Mutating an antibody against a bacterial Trm112 family protein

An isoleucine in a helix near the amino terminus of the target, a bacterial Trm112 family protein, lay among side chains from both halves of an antibody Fv. The neighboring target loops offered a mixture of hydrophobic and charged residues. All structures and binding changes described here were computed by structure prediction rather than measured.

Target sequence: MISKDLLDILCCPETKADLVLEGDSLISTDKATRRKYRIENDIPIMLIEESLQLTEDEWKQIMLKHGKPTE

Starting antibody: VH: QVQLVQSGAEVKKPGSSVKVSCKASGGTFSNYAISWVRQAPGQGLEWMGGIYVLYGKTNYAQKFQGRVTITADESSAYMELSSLRSEDTAVYYCATGDFYAVLGLFDYWGQGTLVTVSS VL: DIQMTQSPSTLSASVGDRVTITCRASQNVKKFLAWYQQKPGKAPNLLIYKASTLQTGVPSRFSGSGSGTEFTLTISSLQPDDLATYYCQQFFLPVTFGQGTKVEVK

Computed backbone of the complex, before any changes:
Amino acid sequence: MISKDLLDILCCPETKADLVLEGDSLISTDKATRRKYRIENDIPIMLIEESLQLTEDEWKQIMLKHGKPTE
Amino acid sequence: QVQLVQSGAEVKKPGSSVKVSCKASGGTFSNYAISWVRQAPGQGLEWMGGIYVLYGKTNYAQKFQGRVTITADESSAYMELSSLRSEDTAVYYCATGDFYAVLGLFDYWGQGTLVTVSS
Amino acid sequence: DIQMTQSPSTLSASVGDRVTITCRASQNVKKFLAWYQQKPGKAPNLLIYKASTLQTGVPSRFSGSGSGTEFTLTISSLQPDDLATYYCQQFFLPVTFGQGTKVEVK
């Protein structure tokens, strides 16, 4: 599991938006880009070209779960 | 916990290249993000670029794009700077930290490698 | 690129003085700012990350504050061991450092 200390010093490399930890992934709180960065062996893969883009519905559900704005 | 040991000082002629090594011990090397930072005599710190060892991805400062190449193998990172000029005379440091995905936060530094460029 | 500007460039102080160094970023860097201490002939040491979090082993007389574009490093009571050059650094890519602040004995 990645540490809270690491999470607190990471941001989305595309937009600088905050990230939330969901399962084995870090999800950008930026609605327009909705990036998902996987975590492998406790190391976040913070590369845009290795990321996925969530659908608005997937992203919104994750934001709601973490108490983050959906708009 | 991780120790970074760099190769020895070098004297180079203008127009040549230099390759500095940085051997890591302690920890799992593939987990680290290794950066290279230089410091000209009497001057401040200047980030050159770095590598996320696990996936081999590099980032370079714009100033050095095209002249610097950063690579890594199983236990070492390397920085090669080409087309050397006198302004490249500096101490070159490798640096890393315990925050593996963060290329720019440096808990651990190598001892530095003086590269002198003179005719 | 995000430019980091430190002030002052050089500072003379006596042991026991309160020392304040400021750092300004050309763009909002949130709290993604670090401070380093460097003594002559040595590699830098990380003092503070995330603007205000002390690195393990750093004396409590060091503190950091600020967010966005304005940041401060404070040494509450300068000790002989604190005579060094201090650098701020933002850690978005590409990484950039301030030009440094040399702290000298008055």

Antibody residues are labeled heavy or light and numbered sequentially along each chain, while unlabeled residues belong to the target. At the start, CDR-H3 and the light chain loops surrounded that isoleucine, Ile9. The heavy chain also covered the loop from Ile43 to Leu47, and the light chain reached Cys11, Lys16 and Asp18. Each trial modified the best design so far, called the baseline, and was compared with it.

In trial 1, applying light Lys30Asn made predicted binding fall sharply. This CDR-L1 lysine had formed a salt bridge with Asp18 and a hydrogen bond to the Lys16 backbone. The variant could not be placed reliably on the target, but a short, neutral asparagine was probably unable to replace those links.

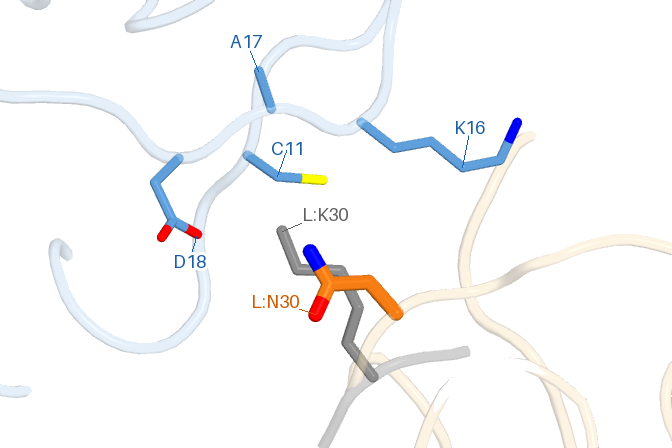
Light Lys30Asn is shown near target Lys16 and Asp18, with the old side chain gray, the new one orange and target residues blue. These views use one predicted model apiece and draw its polar contacts as dashes; the text counts only contacts that most of the models share.

In trial 2, the variant with heavy Lys57Arg and light Phe92Ile was expected to bind more weakly than the baseline. In CDR-H2, arginine kept lysine's contact with Leu47 and salt bridge to Glu49, and added a bridge to Glu50. In CDR-L3, isoleucine met Cys11 and Lys16 as phenylalanine had. These contacts did not explain the decline.

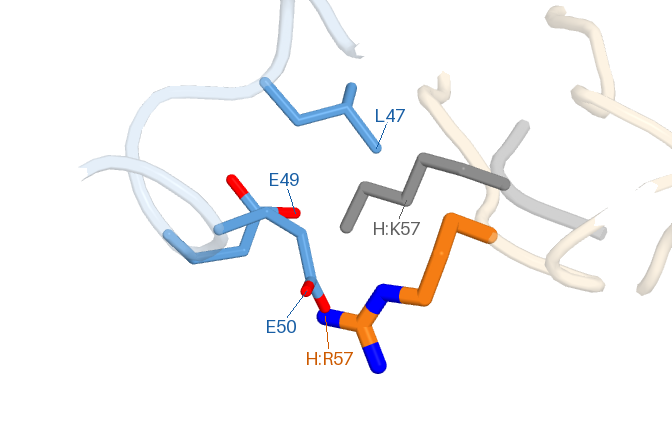
Heavy Lys57Arg is shown with target Leu47, Glu49 and Glu50.

Trial 3 examined heavy Lys57Phe with light Phe92Gln, and the prediction was greatly reduced binding. No dependable arrangement of the complex emerged. One mutation removed the charge facing Glu49, and the other put a polar amide where a ring had covered Cys11, so either could have contributed.

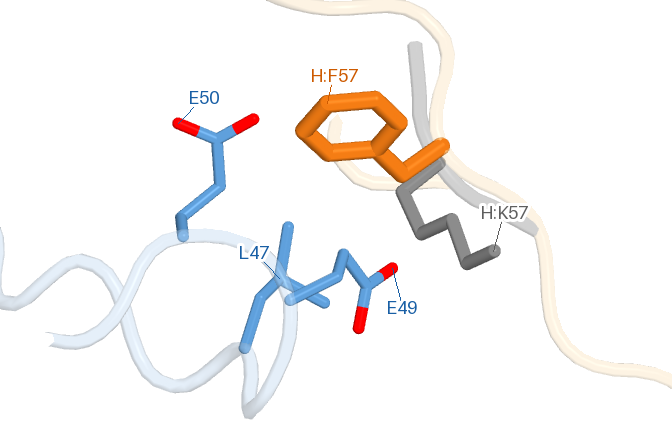
Heavy Lys57Phe is laid onto the earlier design's pose beside target Leu47, Glu49 and Glu50.

When heavy Phe99Tyr was modeled in trial 4, the complex was essentially unaffected. Either ring at this CDR-H3 position rested against Asp5, Leu6 and Ile9 of the helix, suggesting that the added hydroxyl was tolerated but offered little. Phenylalanine was retained.

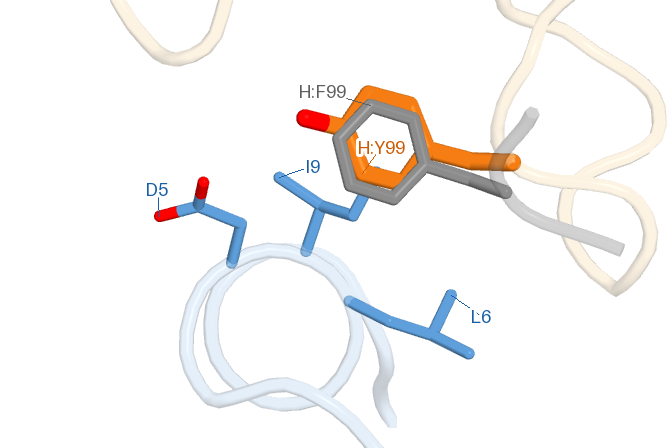
Heavy Phe99Tyr is shown with target Asp5, Leu6 and Ile9.

With heavy Phe99Met and heavy Tyr100Arg applied in trial 5, predicted binding dropped steeply. The original CDR-H3 rings had lain against the helix and Ile43, respectively, and the variant's placement was too uncertain to interpret. Losing broad nonpolar surfaces, or bringing a charge near Ile43, may have been responsible.

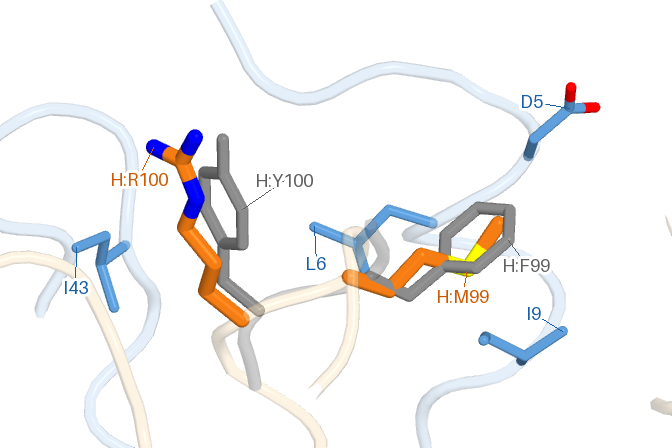
Heavy Phe99Met and heavy Tyr100Arg are shown with target Asp5, Leu6, Ile9 and Ile43.

In trial 6, the variant carrying heavy Asn31His and light Tyr49Pro showed weaker predicted binding. Histidine preserved the CDR-H1 contact with Ile43. The framework tyrosine had only grazed Asp5 and Ile9, and proline made no lasting contact. However, neighboring light Lys50 lost its contact with Ile9 and traded its Asp8 salt bridge for a backbone hydrogen bond. Proline restricts the backbone and may have disturbed CDR-L2.

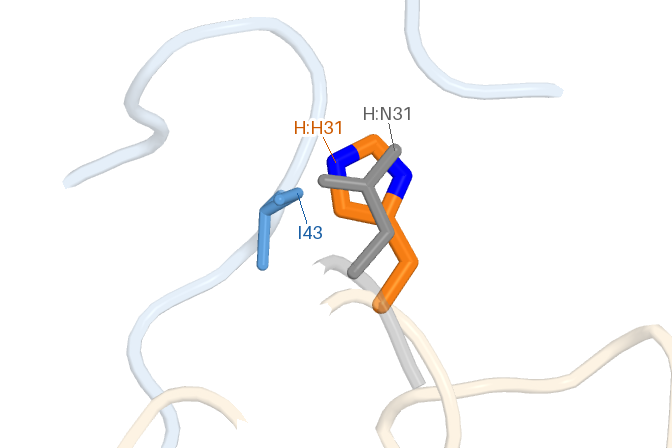
Heavy Asn31His is shown beside target Ile43.

Trial 7 tested heavy Tyr55Phe with heavy Leu105Met, a pair predicted to reduce binding. The CDR-H2 tyrosine had touched Ile45 and Leu47, whereas phenylalanine reached only Ile45. In CDR-H3, methionine merely brushed Ile9, like leucine before it, and elsewhere light Phe32 lost contact with Leu10. Thinner hydrophobic packing was a plausible cause.

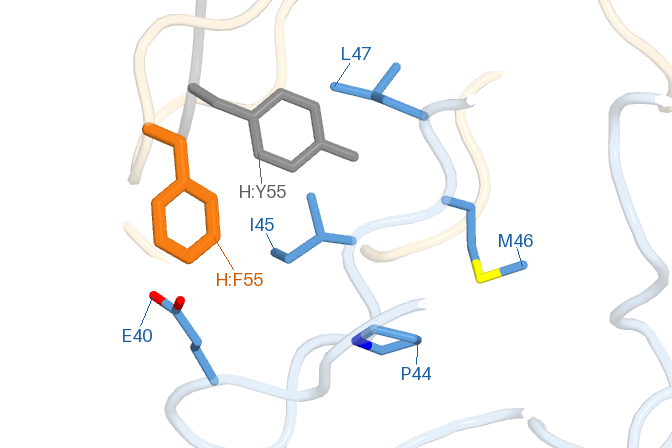
Heavy Tyr55Phe is shown near target Ile45, Met46 and Leu47.

When heavy Tyr55Phe was modeled with light Lys30Asp in trial 8, the complex was strongly destabilized. Its geometry was unreliable, but aspartate would be expected to repel Asp18, the former partner of light Lys30. That effect could not be separated from the change to the ring beside Ile45 and Leu47. The starting design remained the baseline.

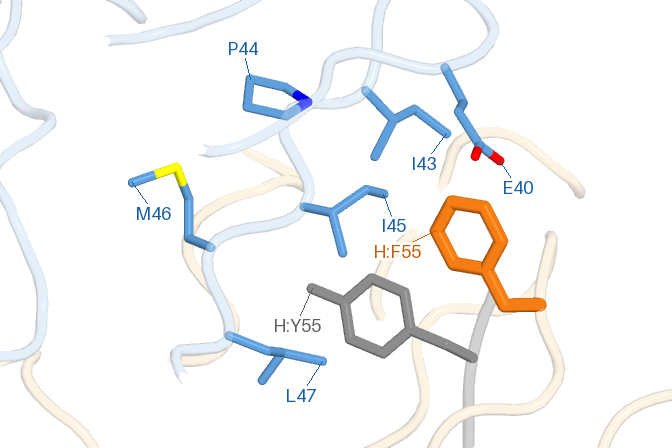
Heavy Tyr55Phe is shown with target Glu40 and the stretch from Ile43 to Leu47.

Applying heavy Asn31Arg and light Lys50Arg in trial 9 raised predicted binding. Heavy Arg31 kept the Ile43 contact and added a hydrogen bond to the Asn41 backbone. Light Arg50 still lay against Asp8 and Ile9, but bonded to the Asp8 backbone in place of lysine's salt bridge. Arginine's reach and multiple hydrogen bond donors probably suited these backbone sites. Both mutations were carried forward, their separate contributions unknown.

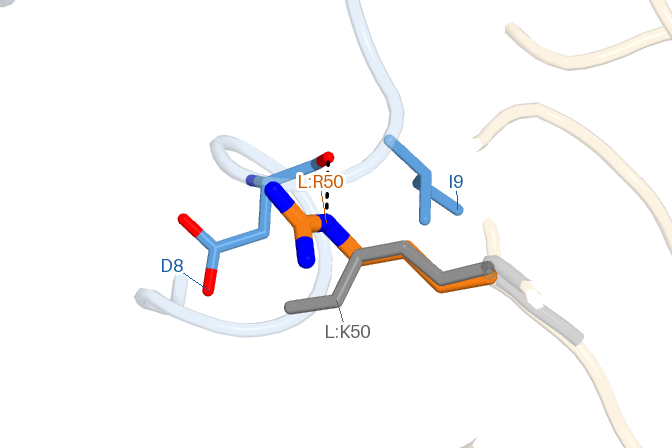
Light Lys50Arg is shown with target Asp8 and Ile9.

The heavy Leu54Phe variant of trial 10 was expected to bind more strongly than the new baseline. There, the CDR-H2 leucine made only glancing contact with Ile43. Phenylalanine spread across Glu40, Ile43 and Ile45, and heavy Tyr55 gained a hydrogen bond to the Met46 backbone. The larger ring apparently covered surface that leucine had left open, and it was kept.

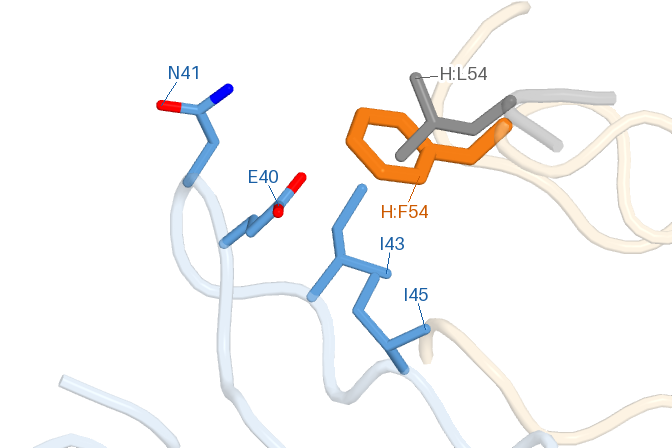
Heavy Leu54Phe is shown with target Glu40, Asn41, Ile43 and Ile45.

Trial 11 examined heavy Tyr55Trp, and the prediction was reduced binding. Tryptophan maintained contact with Ile45 and Leu47 but lacked tyrosine's hydrogen bonds to the backbones of Pro44 and Met46. Tyrosine's size and hydroxyl seemed to fit this loop better than a bulkier ring did.

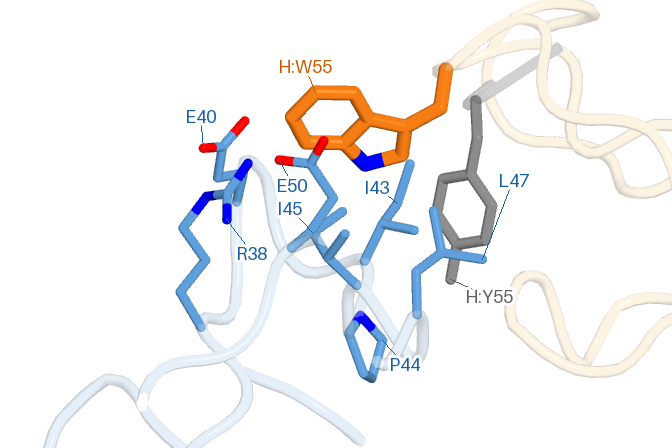
Heavy Tyr55Trp is shown near target Pro44, Ile45 and Leu47.

When the reversions heavy Arg31Asn and light Arg50Lys were modeled in trial 12, the complex was greatly destabilized. The hydrogen bonds to the Asn41 and Asp8 backbones disappeared, leaving asparagine against Ile43 and lysine against Ile9 alone. This supported the value of the arginines as a pair, even with heavy Phe54 present, and both stayed.

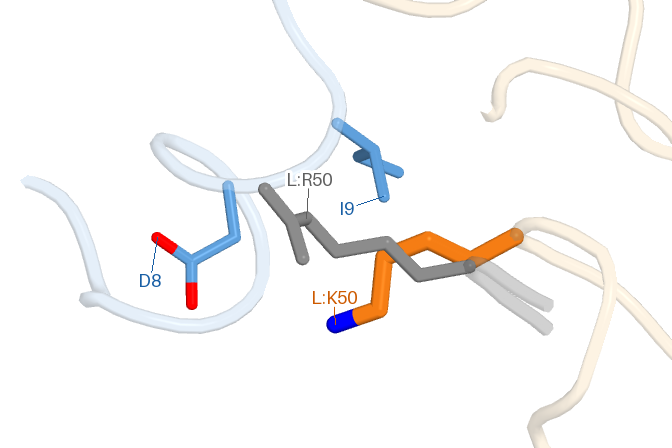
Light Arg50Lys is shown with target Asp8 and Ile9.

With heavy Lys57Leu and light Phe32Leu applied in trial 13, predicted binding fell far below the baseline. Heavy Leu57 retained the Leu47 contact but could not form a salt bridge with Glu49. In CDR-L1, light Leu32 touched Ile9 and Cys11 but no longer Leu10. The lost charge and smaller hydrophobic surface presumably outweighed a new contact between light Lys30 and Cys11.

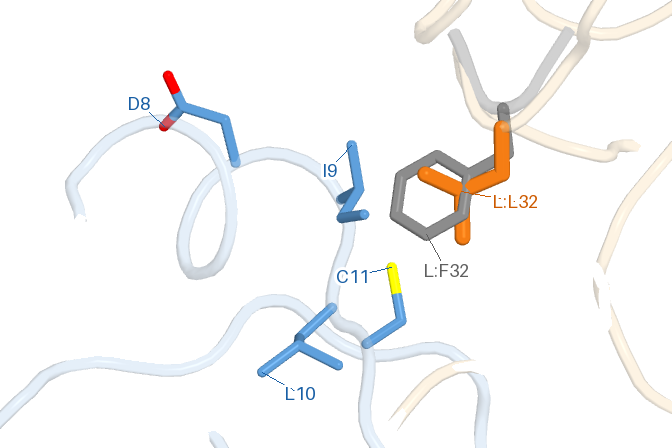
Light Phe32Leu is shown with target Asp8, Ile9, Leu10 and Cys11.

The heavy Lys57Phe variant of trial 14 was expected to bind more weakly. The ring met Leu47 and Glu50, but the Glu49 salt bridge vanished, as did the bond from heavy Tyr55 to the Met46 backbone. This single mutation suggested that a flexible, positive side chain suited the acidic edge of the site better than an aromatic one.

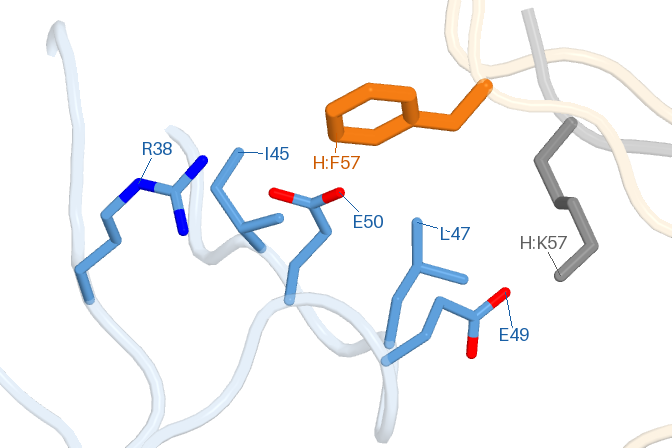
Heavy Lys57Phe is shown near target Leu47, Glu49 and Glu50.

Trial 15 tested heavy Lys57Ser with light Phe91Tyr, and the computed result was a large loss of binding. Serine touched Leu47 without bridging to Glu49, while the CDR-L3 tyrosine only skimmed Ile9, where phenylalanine had packed. Heavy Tyr55 also lost its backbone hydrogen bonds, and light Lys30 its bridge to Asp18, suggesting a shift across the interface.

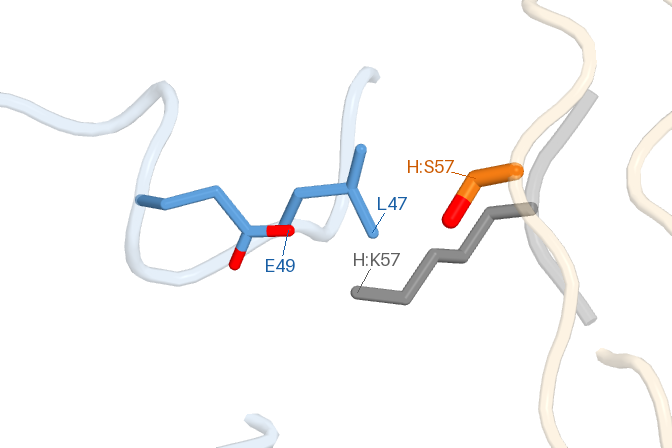
Heavy Lys57Ser is shown with target Leu47 and Glu49.

When heavy Tyr100Val and light Leu93Asp were modeled in trial 16, the complex was stabilized. Valine preserved tyrosine's contact with Ile43. In CDR-L3, where leucine had found no regular partner, aspartate lay against Lys16 and formed a salt bridge. This charge pairing may have helped, although neither mutation was tested alone. Both were kept, even though heavy Tyr55 lost its backbone hydrogen bonds and heavy Lys57 its Glu49 bridge, so those links were apparently not indispensable.

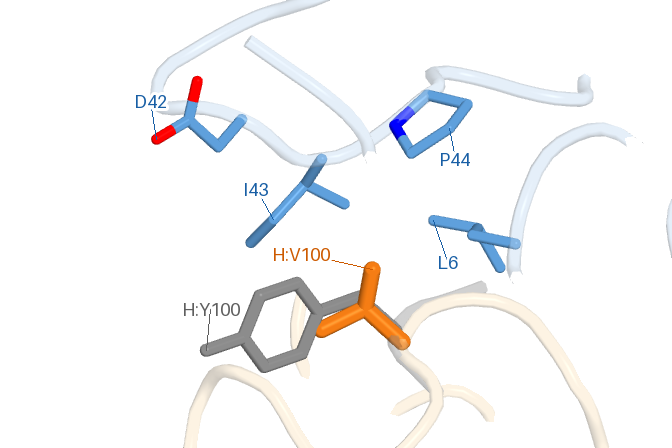
Heavy Tyr100Val is shown with target Leu6, Asp42, Ile43 and Pro44.

Applying light Lys30Leu in trial 17 lowered predicted binding. Leucine made no persistent contact, giving up the Asp18 salt bridge and the hydrogen bond to the Lys16 backbone. A new bond from the backbone of light Phe92 to Lys16 seemingly did not compensate. As with asparagine, the result pointed to lysine's charge and reach, and lysine stayed.

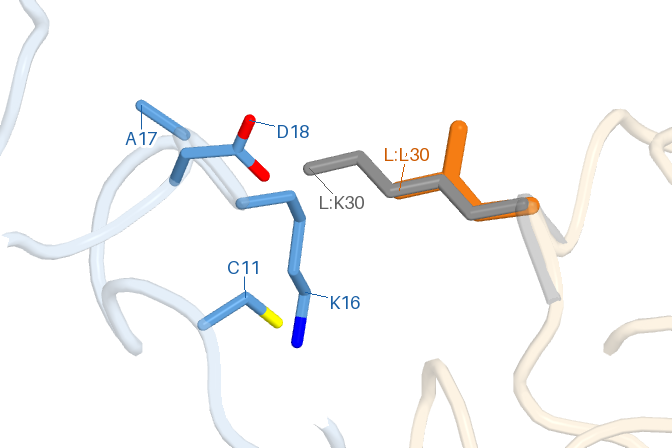
Light Lys30Leu is shown with target Cys11, Lys16, Ala17 and Asp18.

The best design was that of trial 16, combining heavy Asn31Arg, Leu54Phe and Tyr100Val with light Lys50Arg and Leu93Asp. Its interface was modeled with confidence, and its predicted binding was far better than at the start.

Final antibody: VH: QVQLVQSGAEVKKPGSSVKVSCKASGGTFSRYAISWVRQAPGQGLEWMGGIYVFYGKTNYAQKFQGRVTITADESSAYMELSSLRSEDTAVYYCATGDFVAVLGLFDYWGQGTLVTVSS VL: DIQMTQSPSTLSASVGDRVTITCRASQNVKKFLAWYQQKPGKAPNLLIYRASTLQTGVPSRFSGSGSGTEFTLTISSLQPDDLATYYCQQFFDPVTFGQGTKVEVK

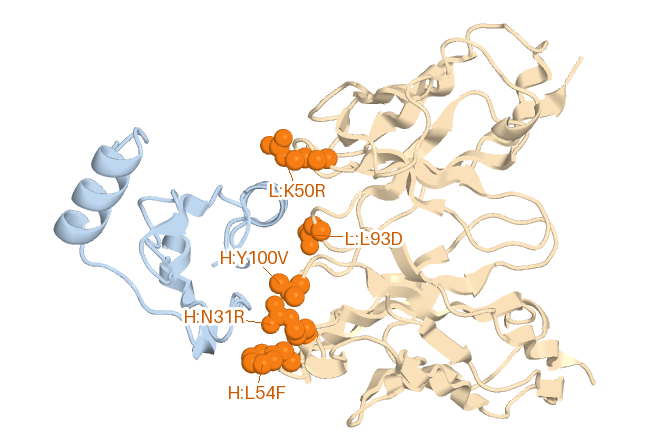
The final complex is shown with the target pale blue, the antibody pale orange and side chains that differ from the start as orange spheres.

Overall, the predictions favored hydrophobic cover for two target patches. Around Ile9 and Cys11, this came from heavy Val102 and the rings of heavy Phe99 and light Phe32, Phe91 and Phe92, with tyrosine also tolerated at heavy 99. From Ile43 to Leu47, it came from heavy Phe54, Tyr55, Val100 and Ala101, and heavy 100 needed no ring. At the edges, the favored design placed arginines at heavy 31 and light 50 to reach the target backbone, lysine at light 30 opposite Asp18, aspartate at light 93 opposite Lys16, and lysine at heavy 57 beside Leu47.

The predictions argued most directly against neutral replacements for light Lys30, tryptophan at heavy 55 and phenylalanine at heavy 57. Paired mutations gave less certain warnings against proline at light 49, phenylalanine at heavy 55, methionine and arginine at heavy 99 and 100, and replacing the light chain's interface phenylalanines.